# Editing a nanobody against an archaeal DUF3795 protein

A tryptophan in a surface loop is the landmark of this site on a DUF3795 domain-containing protein from unclassified Candidatus Bathyarchaeota. The site also offers two helical phenylalanines and several acidic side chains. The binder is a 114-residue nanobody (VHH).

Target sequence: MRDLRGGRWLEPGDRALIGACGIDCSRCRIYLAYTAGDVEWQRQIIRDLFGEDSDIKPEQITCGGCGGDPSIHWSPDCRIRLCAHGRGLTACSQCPEFPCSKLEGFYAEGYEEARRNALRQREVGLEAWWREEVRRGRES

Starting nanobody: QVQLVETGGGLVQPGGSLRLSCTASGFIFYFGLETWYRQAPGKQRELVAVIFAGANLKNYTDSVRGRFTISRDNTKNMVYLQMNSLKPEDTAVYYCNVGGAKSWGQGTQVTVSS

Co-folded model of the target and the binder:
Amino acid sequence: MRDLRGGRWLEPGDRALIGACGIDCSRCRIYLAYTAGDVEWQRQIIRDLFGEDSDIKPEQITCGGCGGDPSIHWSPDCRIRLCAHGRGLTACSQCPEFPCSKLEGFYAEGYEEARRNALRQREVGLEAWWREEVRRGRES
Amino acid sequence: QVQLVETGGGLVQPGGSLRLSCTASGFIFYFGLETWYRQAPGKQRELVAVIFAGANLKNYTDSVRGRFTISRDNTKNMVYLQMNSLKPEDTAVYYCNVGGAKSWGQGTQVTVSS
């Protein structure tokens, strides 16, 4: 039985939202707009990323989470995700080579929060980190 | 630190073609979103083309639509801009940007004149 206060952490669906690189997919606008079916939000995402006069359709803005259904990814060719998952890992924080040069490049381009998440995941483990993220989300 | 290197620019006559290339060192493609921008003297940097290779989504500014083609080779970690039917108004420094990053390379000069 699910905790009515949003206590879904630790279930398989929660693990699907743990980005391989350290991104929390539950806060990602692509994921949120897609799962809410929010067409106008998807159109705004298209404008932000591709400009005003795109013929890209809202239904092409899709993502079910980094660890979710492989056919429902915003970036199905993401090399960070493919590397981690190809090694049988949920996240790069579990990799003995962490943080590799691929990750350091990614983090340096504005994804410092993902780096902090990955470091915390290494310190306390994925499940404990996810509990912290769910609690932090409730308090905001 | 991501370092972007643009190549392939040069001097070409109107109607000619050039192929620009962009490489990123110290960075791998994480979301598949790459852009080409250009900046003519005295003007603001403007978007030319954008690609999300993971879903093969592309867009172009109107002035280049049908003449320019953006593409991505993930195995080589390279982004290309094929420029055909070049016009004098395409004269600019061309820059690439990868993965939504805020850093810029040095750019590559494209000059179209007779």

All structures and changes in binding described here are computed, and none has been checked by experiment. Numbering runs sequentially along each chain rather than by an antibody scheme, and residues belong to the nanobody unless marked as the target's.

In the starting model, CDR2 covers target Phe50 and the landmark, target Trp74, while CDR1 meets the helix bearing target Phe106 and Glu109. Each variant is made from, and compared with, the running best, initially this starting design.

## 1. Y30R and K58A

Tyr30 in CDR1 rests against target Phe106 and Tyr111, while Lys58 in CDR2 only grazes target Ile56. The variant is a far poorer predicted binder. It has no reliable modelled pose, so its contacts are unknown. Arginine may suit the aromatic patch badly, though either edit could be responsible.

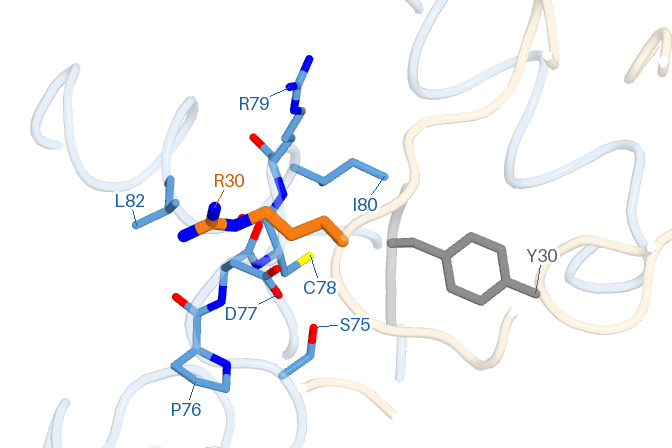
Y30R overlaid on the earlier pose, with the old side chain gray, the new one orange, and target Ser75 through Ile80 and Leu82 blue. In every panel, a dashed line is a polar contact in that particular model; the discussion ignores those that don't recur across predictions.

## 2. G54V and L57D

In CDR2, Gly54 brushes target Pro76 and Asp77, and Leu57 nestles among target Phe50, Ile56, Gln60 and Trp74. These edits are expected to reduce affinity sharply. No dependable complex emerges. A likely cause is the cost of stripping water from a charged aspartate in a largely hydrophobic pocket.

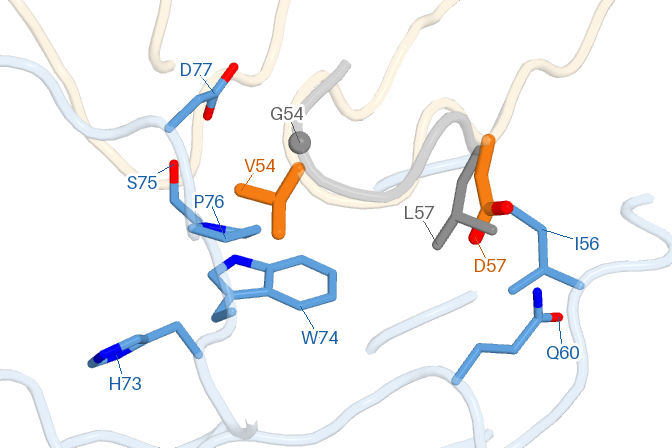
G54V and L57D overlaid on the earlier pose, near target Ile56, Gln60, Trp74, Pro76 and Asp77.

## 3. Y30H and G54R

These edits replace Tyr30, the partner of target Phe106 and Tyr111, and Gly54, near target Pro76 and Asp77. The predicted effect is strongly negative, and the nanobody cannot be placed with confidence. Histidine may offer too little hydrophobic surface, or arginine may crowd the target loop.

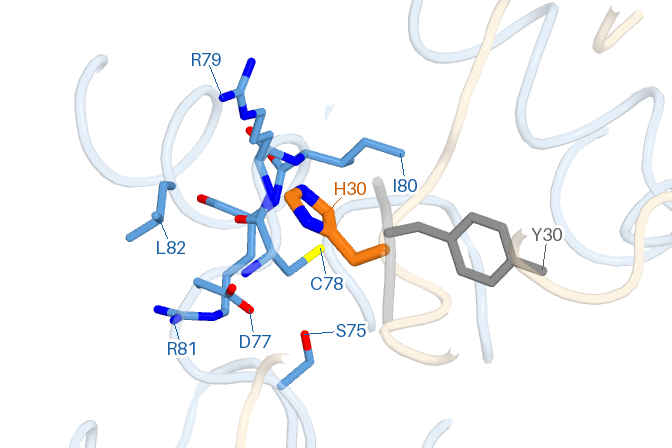
Y30H overlaid on the earlier pose, beside target Ser75 and Asp77 through Leu82.

## 4. G54A and S103I

Gly54 lies at the edge of target Pro76 and Asp77, and Ser103 in CDR3 just reaches target Glu109. Predicted affinity is essentially unchanged, so the edits are not kept. Ala54 meets target Ser75, Ile103 makes no lasting contact, and Asn59 gains a hydrogen bond to the backbone of target Glu52. Position 54 apparently has room for a methyl group.

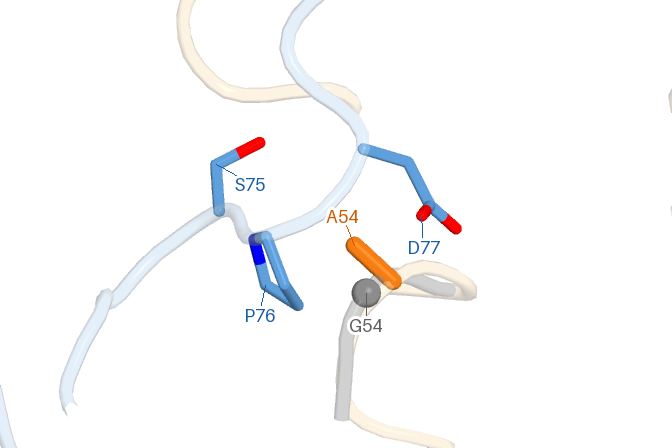
G54A beside target Ser75, Pro76 and Asp77.

## 5. N59I and A101R

Asn59 in CDR2 hydrogen-bonds to the backbone of target Phe50 and lies against that residue and target Ser54. Ala101 in CDR3 contacts target Glu109. A large loss of affinity is predicted, with no trustworthy pose. Isoleucine's side chain cannot make the amide's hydrogen bond, a plausible cause, although the bulk of Arg101 may also matter.

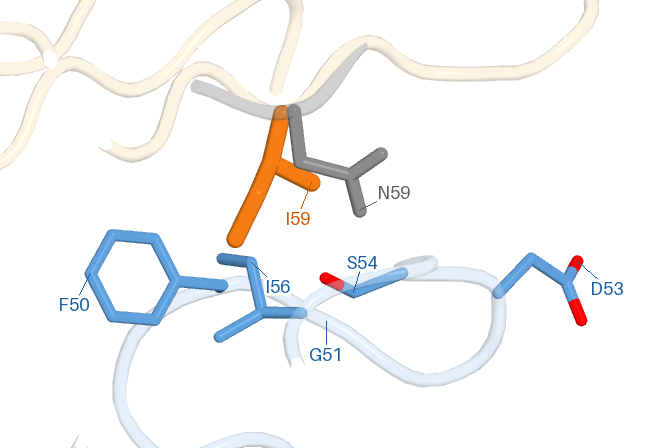
N59I overlaid on the earlier pose, near target Phe50, Gly51, Asp53, Ser54 and Ile56.

## 6. G54D and N59Y

Gly54 skims target Pro76 and Asp77, while Asn59 bonds to the backbone of target Phe50. This variant is a much poorer predicted binder. Its placement is uncertain, but aspartate could repel target Asp77, and tyrosine is probably too long to reproduce the asparagine's bond.

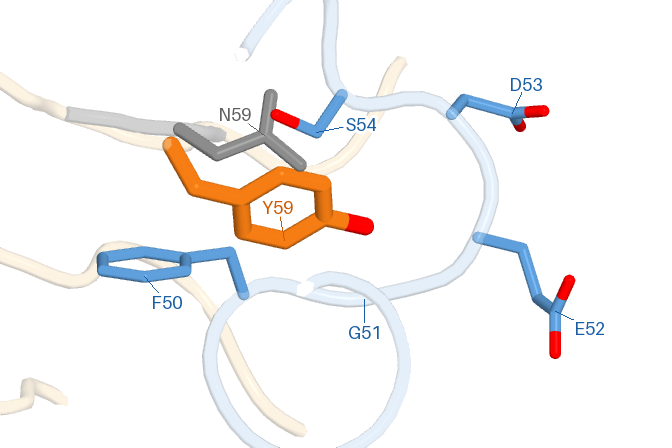
N59Y overlaid on the earlier pose, beside target Phe50 through Ser54.

## 7. F27P and F52Y

Phe27 in CDR1 lies along target Gly105, Phe106 and Glu109. Phe52 in CDR2 contacts target Phe50, Trp74 and Ser75. The predicted effect is neutral, leaving the starting design as the running best.

Pro27 retains only target Gly105. Tyr52 stays against target Phe50 and Trp74 and hydrogen-bonds to the latter, while Tyr30 gains a hydrogen bond to target Arg79. The new bonds may offset the lost packing.

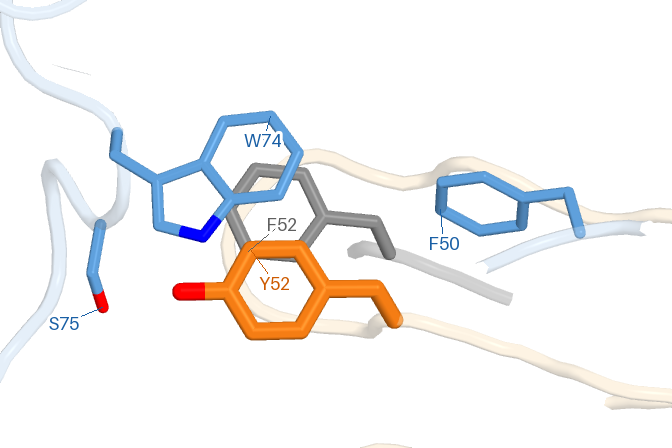
F52Y with target Phe50, Trp74 and Ser75.

## 8. Y30H and L57I

Tyr30 leans on target Phe106 and Tyr111, and Leu57 fills the pocket by target Phe50 and Trp74. Affinity is expected to fall steeply, and the model settles on no convincing complex. Isoleucine branches closer to the backbone than leucine and may fit poorly, but Y30H, shared with variant 3, could also explain the loss.

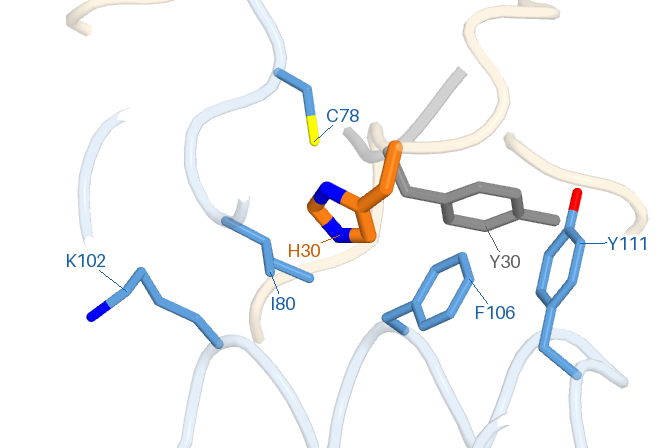
Y30H with target Cys78, Ile80, Lys102, Phe106 and Tyr111.

## 9. F52H and G100F

Phe52 sits against target Phe50, Trp74 and Ser75, whereas Gly100 in CDR3 has no persistent partner. The pair is expected to enhance affinity, and this variant becomes the running best.

His52 keeps contact with both target rings and hydrogen-bonds to the backbone of target Trp74. Phe100 reaches target Leu49 and Tyr111, and Arg65 gains a bond to the backbone of target Asp53. Histidine's mix of flat ring and polar nitrogens may help, as may the hydrophobic surface of Phe100, but their contributions cannot be separated.

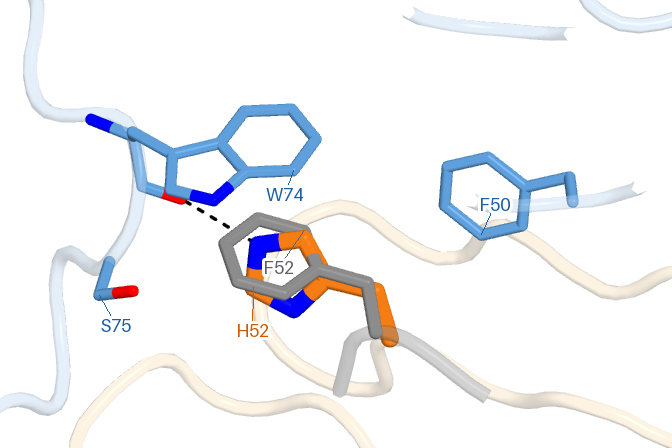
F52H with target Phe50, Trp74 and Ser75.

## 10. L33F and N59E

Leu33 in CDR1 contacts target Leu49 and Phe50, and Asn59 bonds to the latter's backbone. The predicted effect is heavily negative, with no reliable pose. Phenylalanine may crowd the helix, while glutamate cannot donate a side-chain hydrogen bond and would bring negative charge near target Glu52, Asp53 and Asp55.

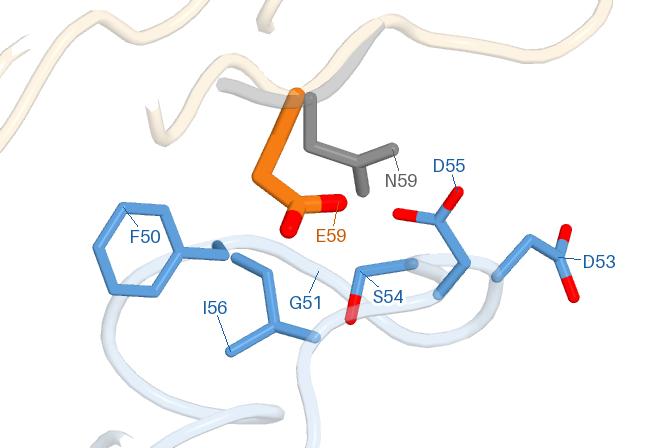
N59E overlaid on the earlier pose, near target Phe50, Gly51 and Asp53 through Ile56.

## 11. I28T and K102N

Ile28 in CDR1 makes glancing contact with target Arg79, and Lys102 in CDR3 has no stable contact. The variant is a better predicted binder, and both edits are carried forward.

Thr28 still only grazes target Arg79, and Asn102 finds no steady partner, so their own contacts do not explain the gain. Elsewhere, Phe27 picks up target Gly105, His52 meets target Ser75, and Ala101 forms a backbone-to-backbone hydrogen bond with target Glu109, while Arg65 loses its bond. The interface may have resettled slightly.

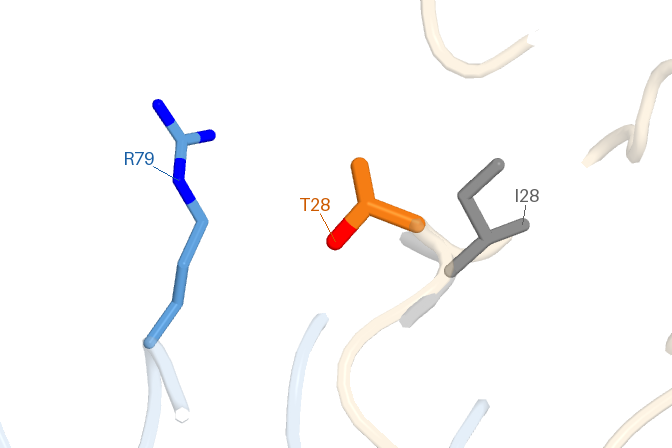
I28T beside target Arg79.

## 12. A55R

Ala55 in CDR2 only just reaches target Trp74. The predicted effect of this single edit is positive, making the variant the running best.

Arg55 lies against target Trp74 and Pro76 and hydrogen-bonds to the backbones of target Gln60, Thr62 and His73, as well as that threonine's side chain. Arginine probably suits this spot because its long stem can cover the rings while its tip donates bonds to nearby oxygens. Meanwhile Thr28 closes on target Arg79 and Ser103 bonds to target Glu109. Phe100 leaves target Leu49, and Ala101 loses its backbone bond.

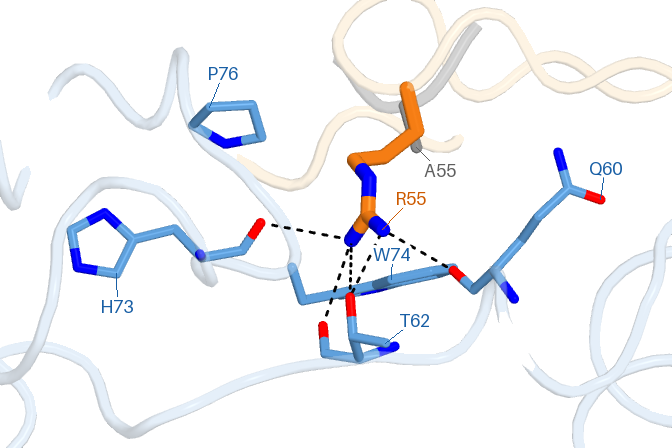
A55R among target Gln60, Thr62, His73, Trp74 and Pro76.

## 13. L33W and V98Y

Leu33 rests on target Leu49 and Phe50, and Val98 in CDR3 now contacts target Glu109. These edits are expected to reduce affinity.

Trp33 keeps only target Leu49, and Tyr98 has no lasting contact. In the framework, Val2 parts from target Gly105 and Glu109, and Arg72 loses the salt bridge it makes with target Asp77 in the running best. Such scattered losses suggest that the larger rings push the nanobody out of register.

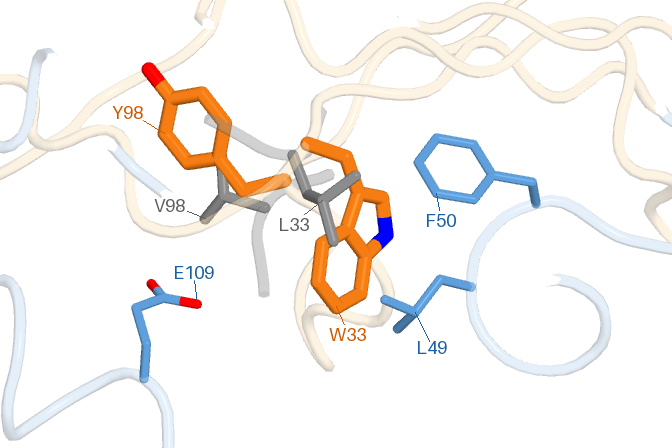
L33W and V98Y with target Leu49, Phe50 and Glu109.

## 14. F27Y and Y30E

Phe27 covers target Gly105, Phe106 and Glu109, while Tyr30 now lies against target Arg79. The result is a poorer predicted binder.

Glu30 contacts target Cys78, Arg79 and Ile80, bonds to that arginine's backbone, and uses its own backbone to bond to target Ser75. However, Tyr27 has no steady contact, Val2 leaves target Gly105, and Val98 and Ser103 lose their interactions with target Glu109. The losses along the helix seem to outweigh the glutamate's new contacts.

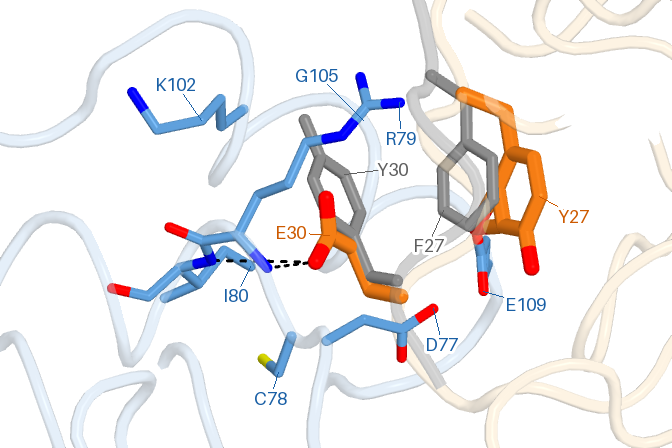
Y30E and F27Y with target Asp77 through Ile80, Lys102, Gly105 and Glu109.

## 15. N102L

In the running best, Asn102 rests against target Glu109. The edit is expected to leave affinity about the same and is not kept.

The backbones of Leu102 and Ser103 bond to target Glu109, and Phe100 regains target Leu49, but Leu57 loses target Gln60 and Val98 loses target Glu109. These exchanges appear to cancel, suggesting that the asparagine side chain is dispensable.

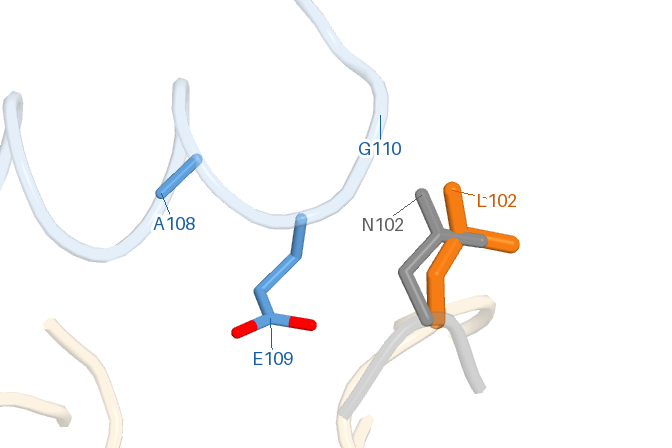
N102L beside target Ala108, Glu109 and Gly110.

## 16. L57I and S103M

Leu57 contacts target Phe50, Ile56, Gln60 and Trp74, and Ser103 hydrogen-bonds to target Glu109. The predicted effect is strongly negative.

Ile57 no longer reaches target Gln60, and Met103 touches target Glu109 without bonding to it. Val2 loses its helix contacts, and Asn59 loses a bond to the backbone of target Glu52. Altered branching at position 57 would fit variant 8 too, but the missing serine hydroxyl may also count.

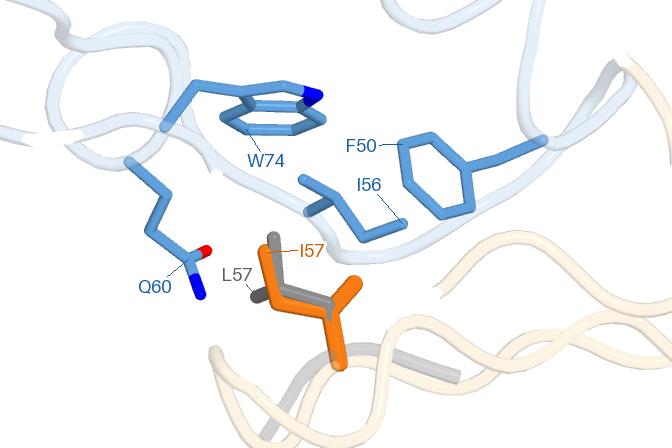
L57I among target Phe50, Ile56, Gln60 and Trp74.

## The final design and what the target favors

The overall best is variant 12, which carries I28T, F52H, A55R, G100F and K102N. It is a far better predicted binder than the start, and its interface is modelled with confidence.

Final nanobody: QVQLVETGGGLVQPGGSLRLSCTASGFTFYFGLETWYRQAPGKQRELVAVIHAGRNLKNYTDSVRGRFTISRDNTKNMVYLQMNSLKPEDTAVYYCNVGFANSWGQGTQVTVSS

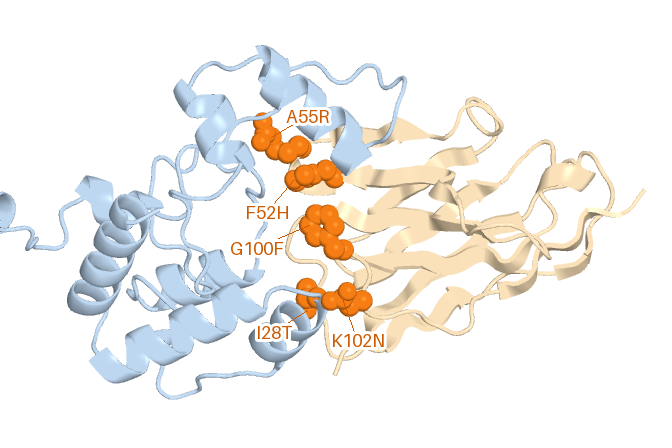
The whole final complex, with the target pale blue, the nanobody pale orange and side chains that differ from the start as orange spheres.

The predictions favor a CDR2 that covers target Phe50 and Trp74 while hydrogen-bonding to the surrounding backbone. That means leucine at 57, a ring such as histidine at 52, a short amide at 59, and arginine at 55, the only edit with a predicted benefit in isolation.

Around this core, the favored design has leucine at 33 on target Leu49 and Phe50, tyrosine at 30 on target Arg79, and phenylalanines at 27 and 31 on target Phe106. Small side chains at 98 and 103 meet target Glu109, and Arg72 pairs with target Asp77. Position 102 accepts asparagine or leucine, while Phe100 has no steady final contact and its role is uncertain.

The cautions are less certain because they come from paired edits. The predictions argue against charge or altered branching at 57, large rings at 33 and 98, anything bigger than alanine at 54, and replacing Tyr30 or Asn59.